A nanobody against a KANL3/Tex30 hydrolase-like domain

Let's begin with a tryptophan, the largest side chain in our site. It sits on a strand of the target, a KANL3/Tex30 alpha/beta hydrolase-like domain-containing protein from Actinomycetota. Our binder is a nanobody. Every structure and outcome here is a model's prediction, and none comes from an experiment.

The target, possibly one domain of the full protein: MILLSYPLHPPGKPERLRVEHWPDLAVPTLFVNGDRDPFGTPEELDAHIGTIAGPTRVHWLVGQRHDPKPECDDEIIEVVGSFLAGL

The starting nanobody: QVQLQESGGGLVQAGGSLRLSCAASERTFRYNPMGWFRQGPGKEREFAAAIRWLSGITYYADSVKGRFTISRDNDKNTVYLQMNSLKPDDTAVYYCAASQGYSYNEPYRAEYYEYWGQGTQVTVSS

Modelled complex:
Amino acid sequence: MILLSYPLHPPGKPERLRVEHWPDLAVPTLFVNGDRDPFGTPEELDAHIGTIAGPTRVHWLVGQRHDPKPECDDEIIEVVGSFLAGL
Amino acid sequence: QVQLQESGGGLVQAGGSLRLSCAASERTFRYNPMGWFRQGPGKEREFAAAIRWLSGITYYADSVKGRFTISRDNDKNTVYLQMNSLKPDDTAVYYCAASQGYSYNEPYRAEYYEYWGQGTQVTVSS
């Protein structure tokens, strides 16, 4: 499963976490998120990602927000390709 | 673009101690795990230890638990491996490794690390 800009919580509401289903998430999972995304910071994601049951990778797009700019497309394609090749 | 520099290797007597250091060239590694792997003579590269930068959670191979301690210094972008009670079997080239993608559940798998240092030799004499 590949999650681009996963919305961990609404902006400004860090207590409204979208993580209830993570303990049942057994398939290999890749997150690709901007490190300045207001929907979830690296610190917030790190605090909860250990609850995912399956193999998990996170890739941070440096300087990007919730909608990564087109200049990141090649980086995203490379990360997704590497993840798929390792399945 | 990311460079890792190991230091602190050398020759030590059995029962001795060494502290390895690994400096990372960029702060973005602070989001992702860093670790230590080692390769002994005639052996395959094996996992030794890893640390999650943000939480500080650590992982150890069974062969080094209780003797090795991994730590980090956020201000210096540096990861340390304190190696105590060294044995001849600890003789290896020690490699620092960093992942651009965070591999939470399997920090021991070398294929999840995209960046590697040149290695530093640790030799433990009997």

Numbering runs sequentially along each chain, without an antibody scheme. That tryptophan is the target's W60, and its strand runs back through H59, V58 and R57 to T56. The site also includes P42, E43, D46 and I49 in a helical stretch, and D35 in a loop. Each step makes one or more swaps in the template, meaning the best design so far, and is judged against it.

Step 1. We start in CDR1 with Y31D. The binder's tyrosine hydrogen-bonds to the target's D35 and rests against D35, P42 and W60. With Y31D, the predicted association with the target deteriorates. The model cannot place the variant reliably. Presumably aspartate both gives up the ring's contacts and brings a negative charge toward D35.

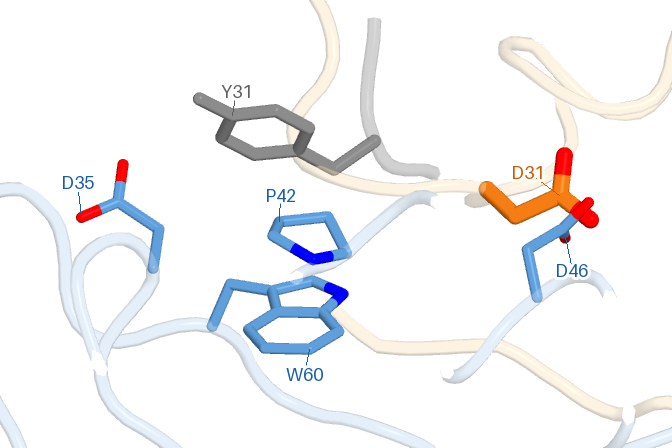
Y31D laid onto the template's pose, with the old side chain in gray, the new one in orange and the target's D35, P42, D46 and W60 in blue. Only one of the repeated predictions is pictured each time, with dashes for its possible hydrogen bonds; the text goes by what most predictions agree on, which may be fewer bonds.

Step 2. Next comes N32D+S55D+N105D, one swap in each CDR. N32 grazes the target's V58 and W60, S55 hydrogen-bonds to its D46, and N105 touches its P55 and bonds to the backbone of I52 and G54. Once these are introduced, the nanobody is predicted to become a weaker binder. No dependable pose emerges. An aspartate facing D46 looks unfavorable, but we cannot single out one swap.

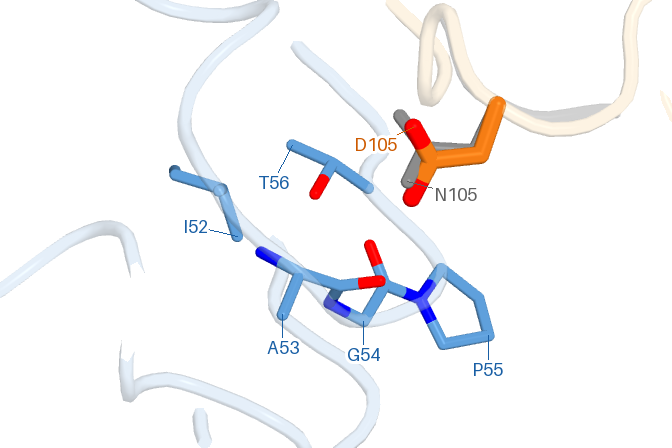
N105D laid onto the template's pose, beside the target's I52, G54 and P55.

Step 3. Now we try T28V+N105D+Y112F. In CDR1, T28 leans on the target's V62; in CDR3, N105 holds the backbone of its I52 and G54, and Y112 brushes its R57. Of the two, template and variant, the better predicted binder is the template. The variant's placement is uncertain. N105D recurs here, and aspartate cannot donate hydrogen bonds as asparagine does, though the other swaps may contribute.

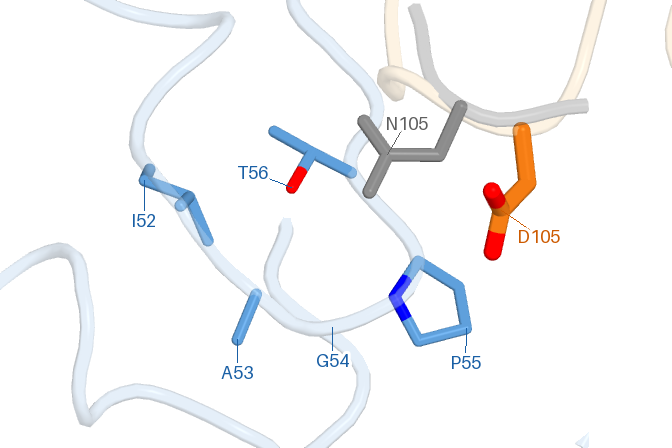
N105D on the template's pose, with the target's stretch from I52 to T56.

Step 4. We move along CDR3 with Q100T+G101I+Y102D. Q100 lies against the target's H59, G101 skims R57, V58 and H59, and Y102 pairs backbone to backbone with V58. With these swaps, the binder is predicted to grip the target better, and this becomes the template. The pose shifts. T100 has no lasting contact, I101 now rests on H59, and D102 forms a salt bridge with R57 and a hydrogen bond to H59. The binder's E114 loses its own bridge to R57, and Y104 leaves the target's I49. Added nonpolar surface and the new charge pair may both help, but the credit belongs to the set.

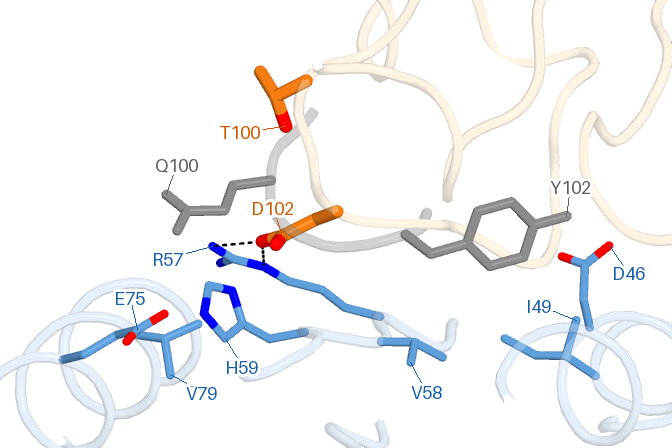
Y102D and Q100T, with target residues including R57, V58 and H59.

Step 5. Here the swaps are N32M+L54Y+T58A. The binder's N32 and T58 have no steady partner, while L54, in CDR2, lies across the target's P42, E43 and D46. With this trio, the modelled association deteriorates sharply. There is no trustworthy pose to inspect. The larger ring at 54 may fit poorly, or the other swaps may disturb the binder's own loops.

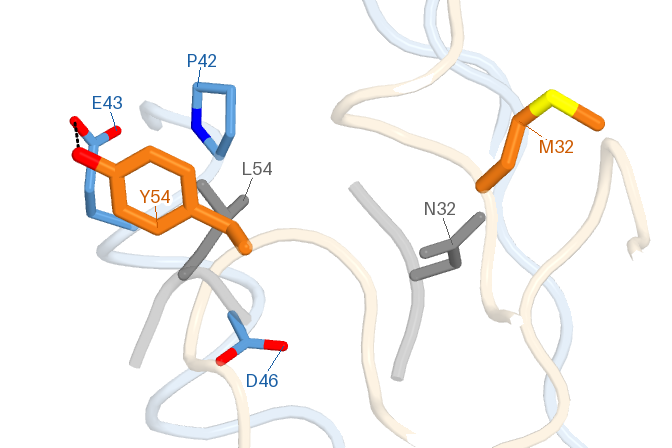
L54Y and N32M, with the target's P42, E43 and D46.

Step 6. We return to CDR1 for Y31V. The tyrosine still bonds to the target's D35 and touches P42 and W60. Once Y31V is introduced, the nanobody becomes a much weaker binder in the prediction. The model settles on no clear arrangement. Valine is uncharged, so repulsion cannot be the whole story at this position; the tyrosine's reach and hydroxyl probably matter.

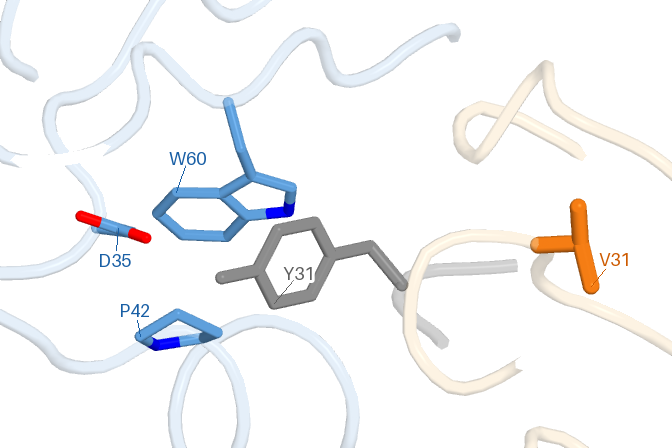
Y31V laid onto the template's pose, near the target's D35, P42 and W60.

Step 7. Now take Y31V+Y104I+N105R. Y31 has its usual partners, and Y104 lies on the target's R57. N105 touches the target's I49 and T56 and bonds to the backbone of I52, G54 and T56. Between template and variant, the template is expected to bind better. The variant has no reliable pose. Since Y31V is harmful alone, we learn little about the CDR3 swaps.

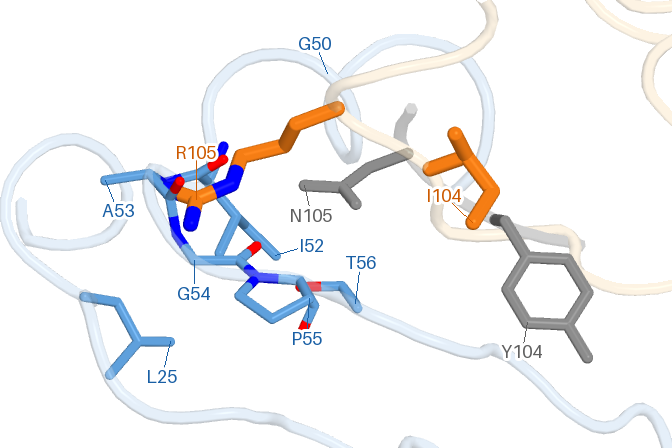
N105R and Y104I laid onto the template's pose, near the target's I52, G54, P55 and T56.

Step 8. The swap is Y31R, replacing the ring that meets the target's D35, P42 and W60. With Y31R, the binder's predicted grip on the target is worse. Again the placement is unresolved. Arginine could in principle pair with D35, but a flexible, charged chain seems a poor substitute for a flat ring against proline and tryptophan.

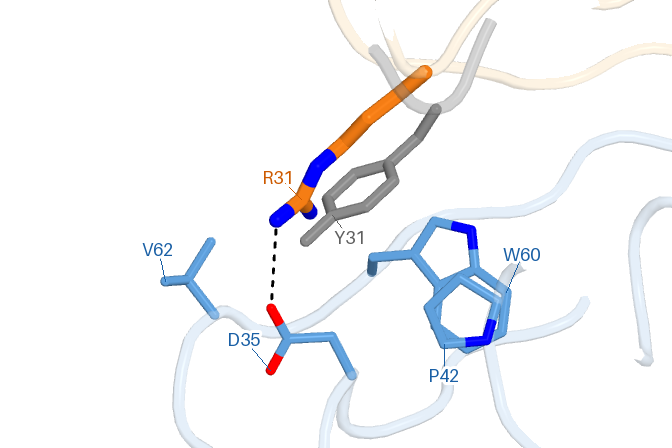
Y31R, with the target's D35, P42, W60 and V62.

Step 9. Back in CDR3, we make Y104V. This tyrosine rests against the target's R57. With Y104V, the computed association improves, and we carry the swap forward. The pose shifts again: V104 nestles against the target's I49 and T56 and pairs with the T56 backbone. T100 gains a backbone hydrogen bond to H59, and I101 reaches R57 and V79, while CDR2 gives up some contact with D46 and A47. Valine is compact and favors extended backbone, which plausibly helps CDR3 lie along the target's strand.

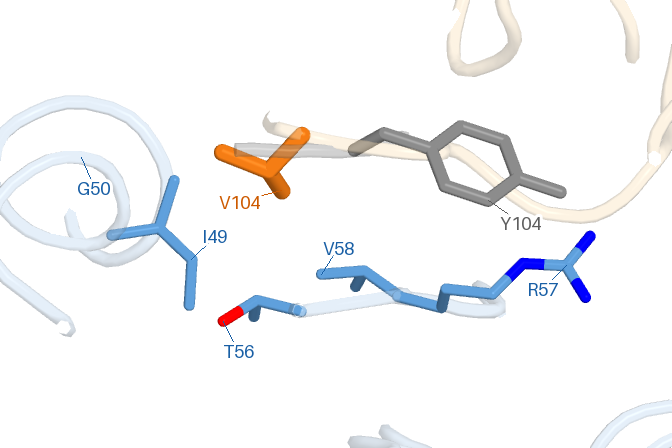
Y104V, with the target's I49, G50, T56, R57 and V58.

Step 10. Next is D102F. In the current pose, the binder's aspartate pairs with the backbone of the target's V58 and sits near the like charge of D46. Once D102F is introduced, we have a far weaker predicted binder. The model offers no firm pose. Removing the repulsion sounds helpful, but a bulky ring may not fit while the backbones stay paired.

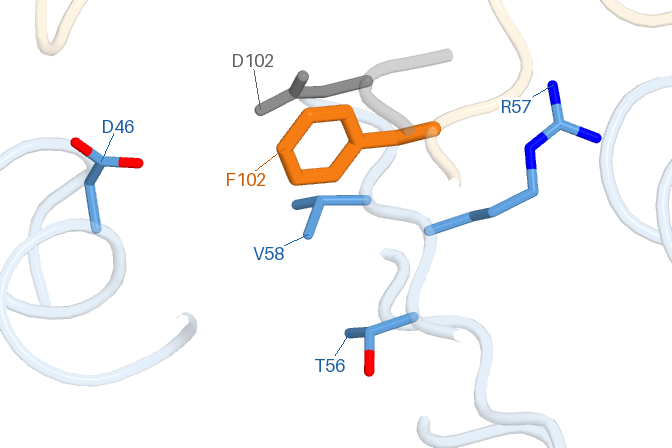
D102F laid onto the template's pose, near the target's D46, T56, R57 and V58.

Step 11. One position along, we try S103L. The serine hydrogen-bonds to the target's R57. Of the two designs, the better binder in the model is the template, by a wide margin. Leucine still touches R57 but cannot make the serine's side-chain bond, and the binder's Y112 picks up a hydrogen bond to R57. A small polar group apparently suits this spot, though the contacts hardly explain so large a drop.

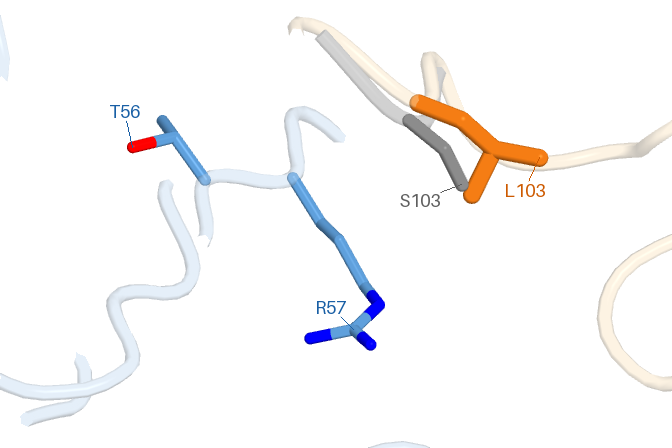
S103L beside the target's T56 and R57.

Step 12. Now comes L54W+S55A+Y112E. L54 touches the target's P42 and D46, the backbone of S55 bonds to D46, and Y112 lies against R57. With these swaps, the binder is expected to grip the target far worse. Its position is left in doubt. Tryptophan may crowd the helix, and glutamate removes a ring from R57, but we cannot separate the effects.

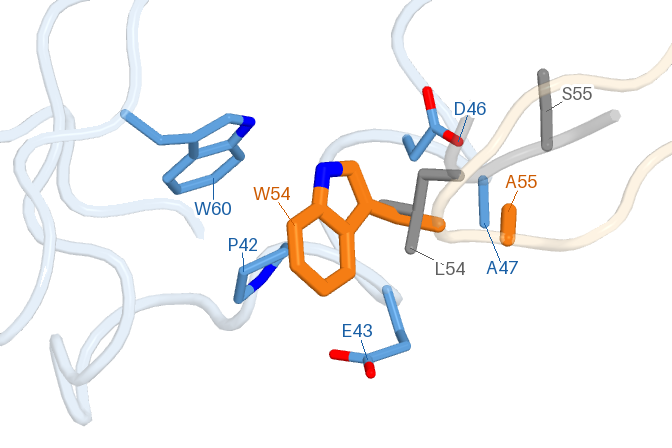
L54W and S55A, with target residues including P42, E43 and D46.

Step 13. The swap V104L adds a single carbon. The valine sits against the target's I49 and T56, paired with the T56 backbone. With V104L, the predicted association deteriorates greatly. The pose shifts, and leucine only grazes I49, T56 and R57. The pairing with T56 goes, as do T100's bond to H59 and the binder's R52 salt bridge to D46, despite other new CDR2 contacts there. Shape seems to matter more than greasiness: valine branches right beside the backbone, and leucine farther out.

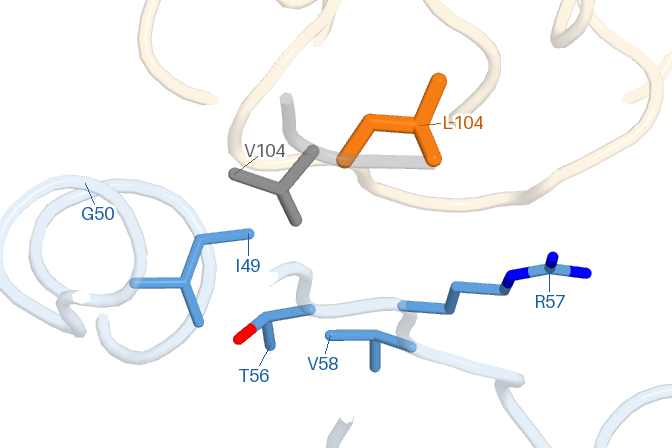
V104L, with the target's I49, G50, T56, R57 and V58.

Step 14. Here we make L54Y on its own. The leucine rests on the target's P42 and D46. Once L54Y is introduced, the nanobody is computed to be a weaker binder. The new tyrosine hydrogen-bonds to the target's D35 and touches P42 and W60, while the binder's Y31 loses P42. These are Y31's own partners, so the two rings probably compete for one patch.

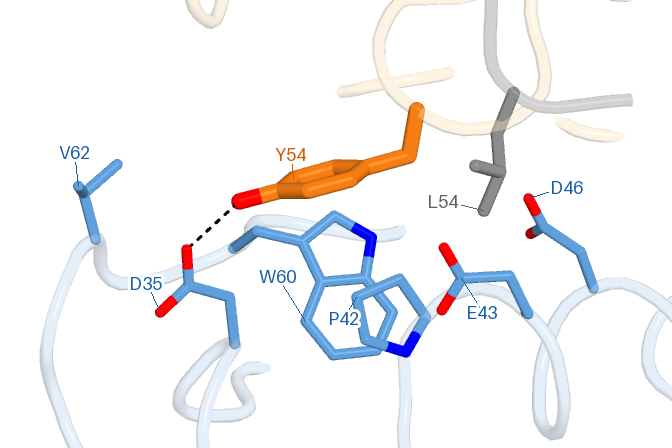
L54Y, with target residues including D35, P42, D46 and W60.

Step 15. We reverse a charge with D102K. The aspartate, remember, pairs with the target's V58 backbone close to D46. Of template and variant, the template is by far the better predicted binder. No convincing pose is found. Lysine might attract D46, but the target's R57 is also nearby. Taken with phenylalanine, this hints that a short or acidic side chain suits the current pose, though the contacts do not settle why.

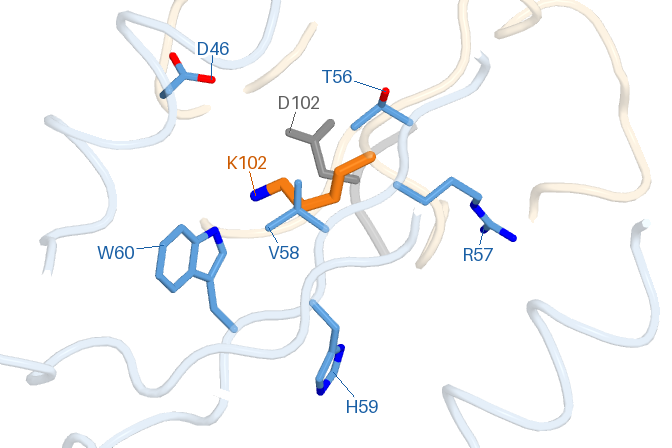
D102K laid onto the template's pose, near the target's D46, R57, V58 and H59.

Step 16. In CDR2, we try S55R. The serine holds the target's D46 through a backbone hydrogen bond. With S55R, the binder grips the target better in the prediction, and the variant becomes our template. R55 forms a salt bridge with D46, joining the binder's R52. The likely reason is that a long, positive side chain can reach this acidic helix and complement its charge.

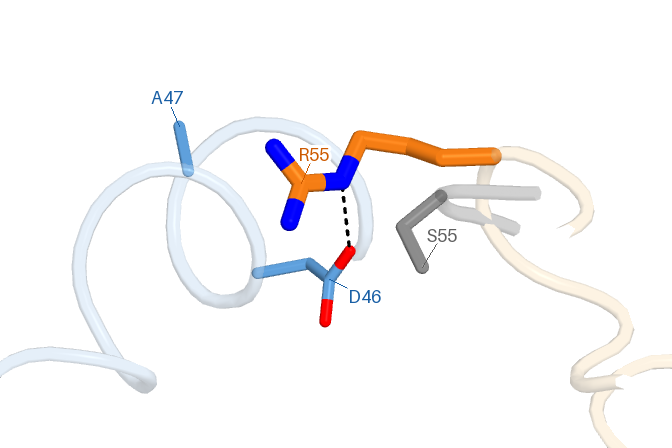
S55R beside the target's D46 and A47.

Step 17. We turn to I101E, in CDR3. The isoleucine lies against the target's R57 and V79. With I101E, the modelled association deteriorates severely. The variant cannot be placed with any assurance. Glutamate could pair with R57, but it probably loses the nonpolar contact with V79 and puts a charge where shedding water is costly.

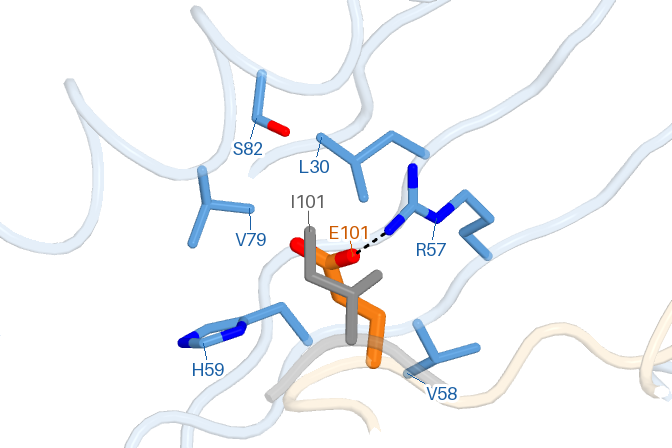
I101E, with target residues including R57, H59 and V79.

The best design overall is the template from step 16, carrying S55R+Q100T+G101I+Y102D+Y104V. It is predicted to bind far better than the starting nanobody, and the model is confident of its interface.

Its sequence: QVQLQESGGGLVQAGGSLRLSCAASERTFRYNPMGWFRQGPGKEREFAAAIRWLRGITYYADSVKGRFTISRDNDKNTVYLQMNSLKPDDTAVYYCAASTIDSVNEPYRAEYYEYWGQGTQVTVSS

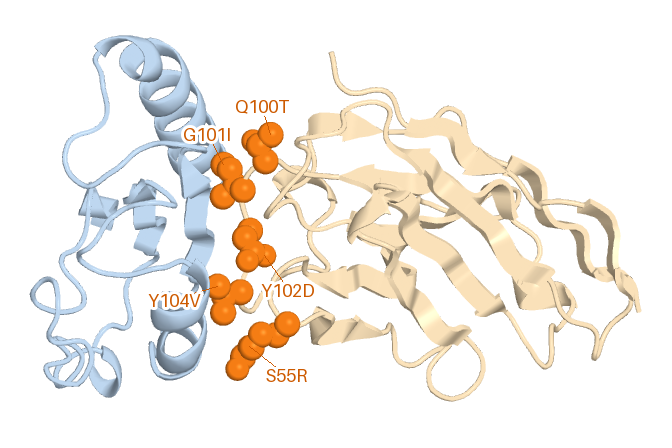
The final complex, with the target in pale blue, the binder in pale orange and the side chains that differ from the start as orange spheres.

So what does this target want? Along its strand from T56 to H59, the predictions favor a CDR3 held by backbone hydrogen bonds, with closely fitted side chains. That means nonpolar I101 against the target's R57 and V79, short D102 paired with V58, small polar S103 bonding to R57, and compact V104 against I49 and T56. The binder's N105 continues the backbone bonding, although it is never changed alone.

At the target's D35, P42 and W60, the predictions favor the tyrosine at binder position 31, with leucine beside it at 54. At the target's D46, they favor positive charge, supplied by arginines at binder positions 52 and 55.

They disfavor replacing Y31, adding a competing ring at 54, putting leucine at 103 or 104, phenylalanine or lysine at 102, or an acid at 101. An opposite charge nearby is not enough to recommend a swap: the side chain also has to fit.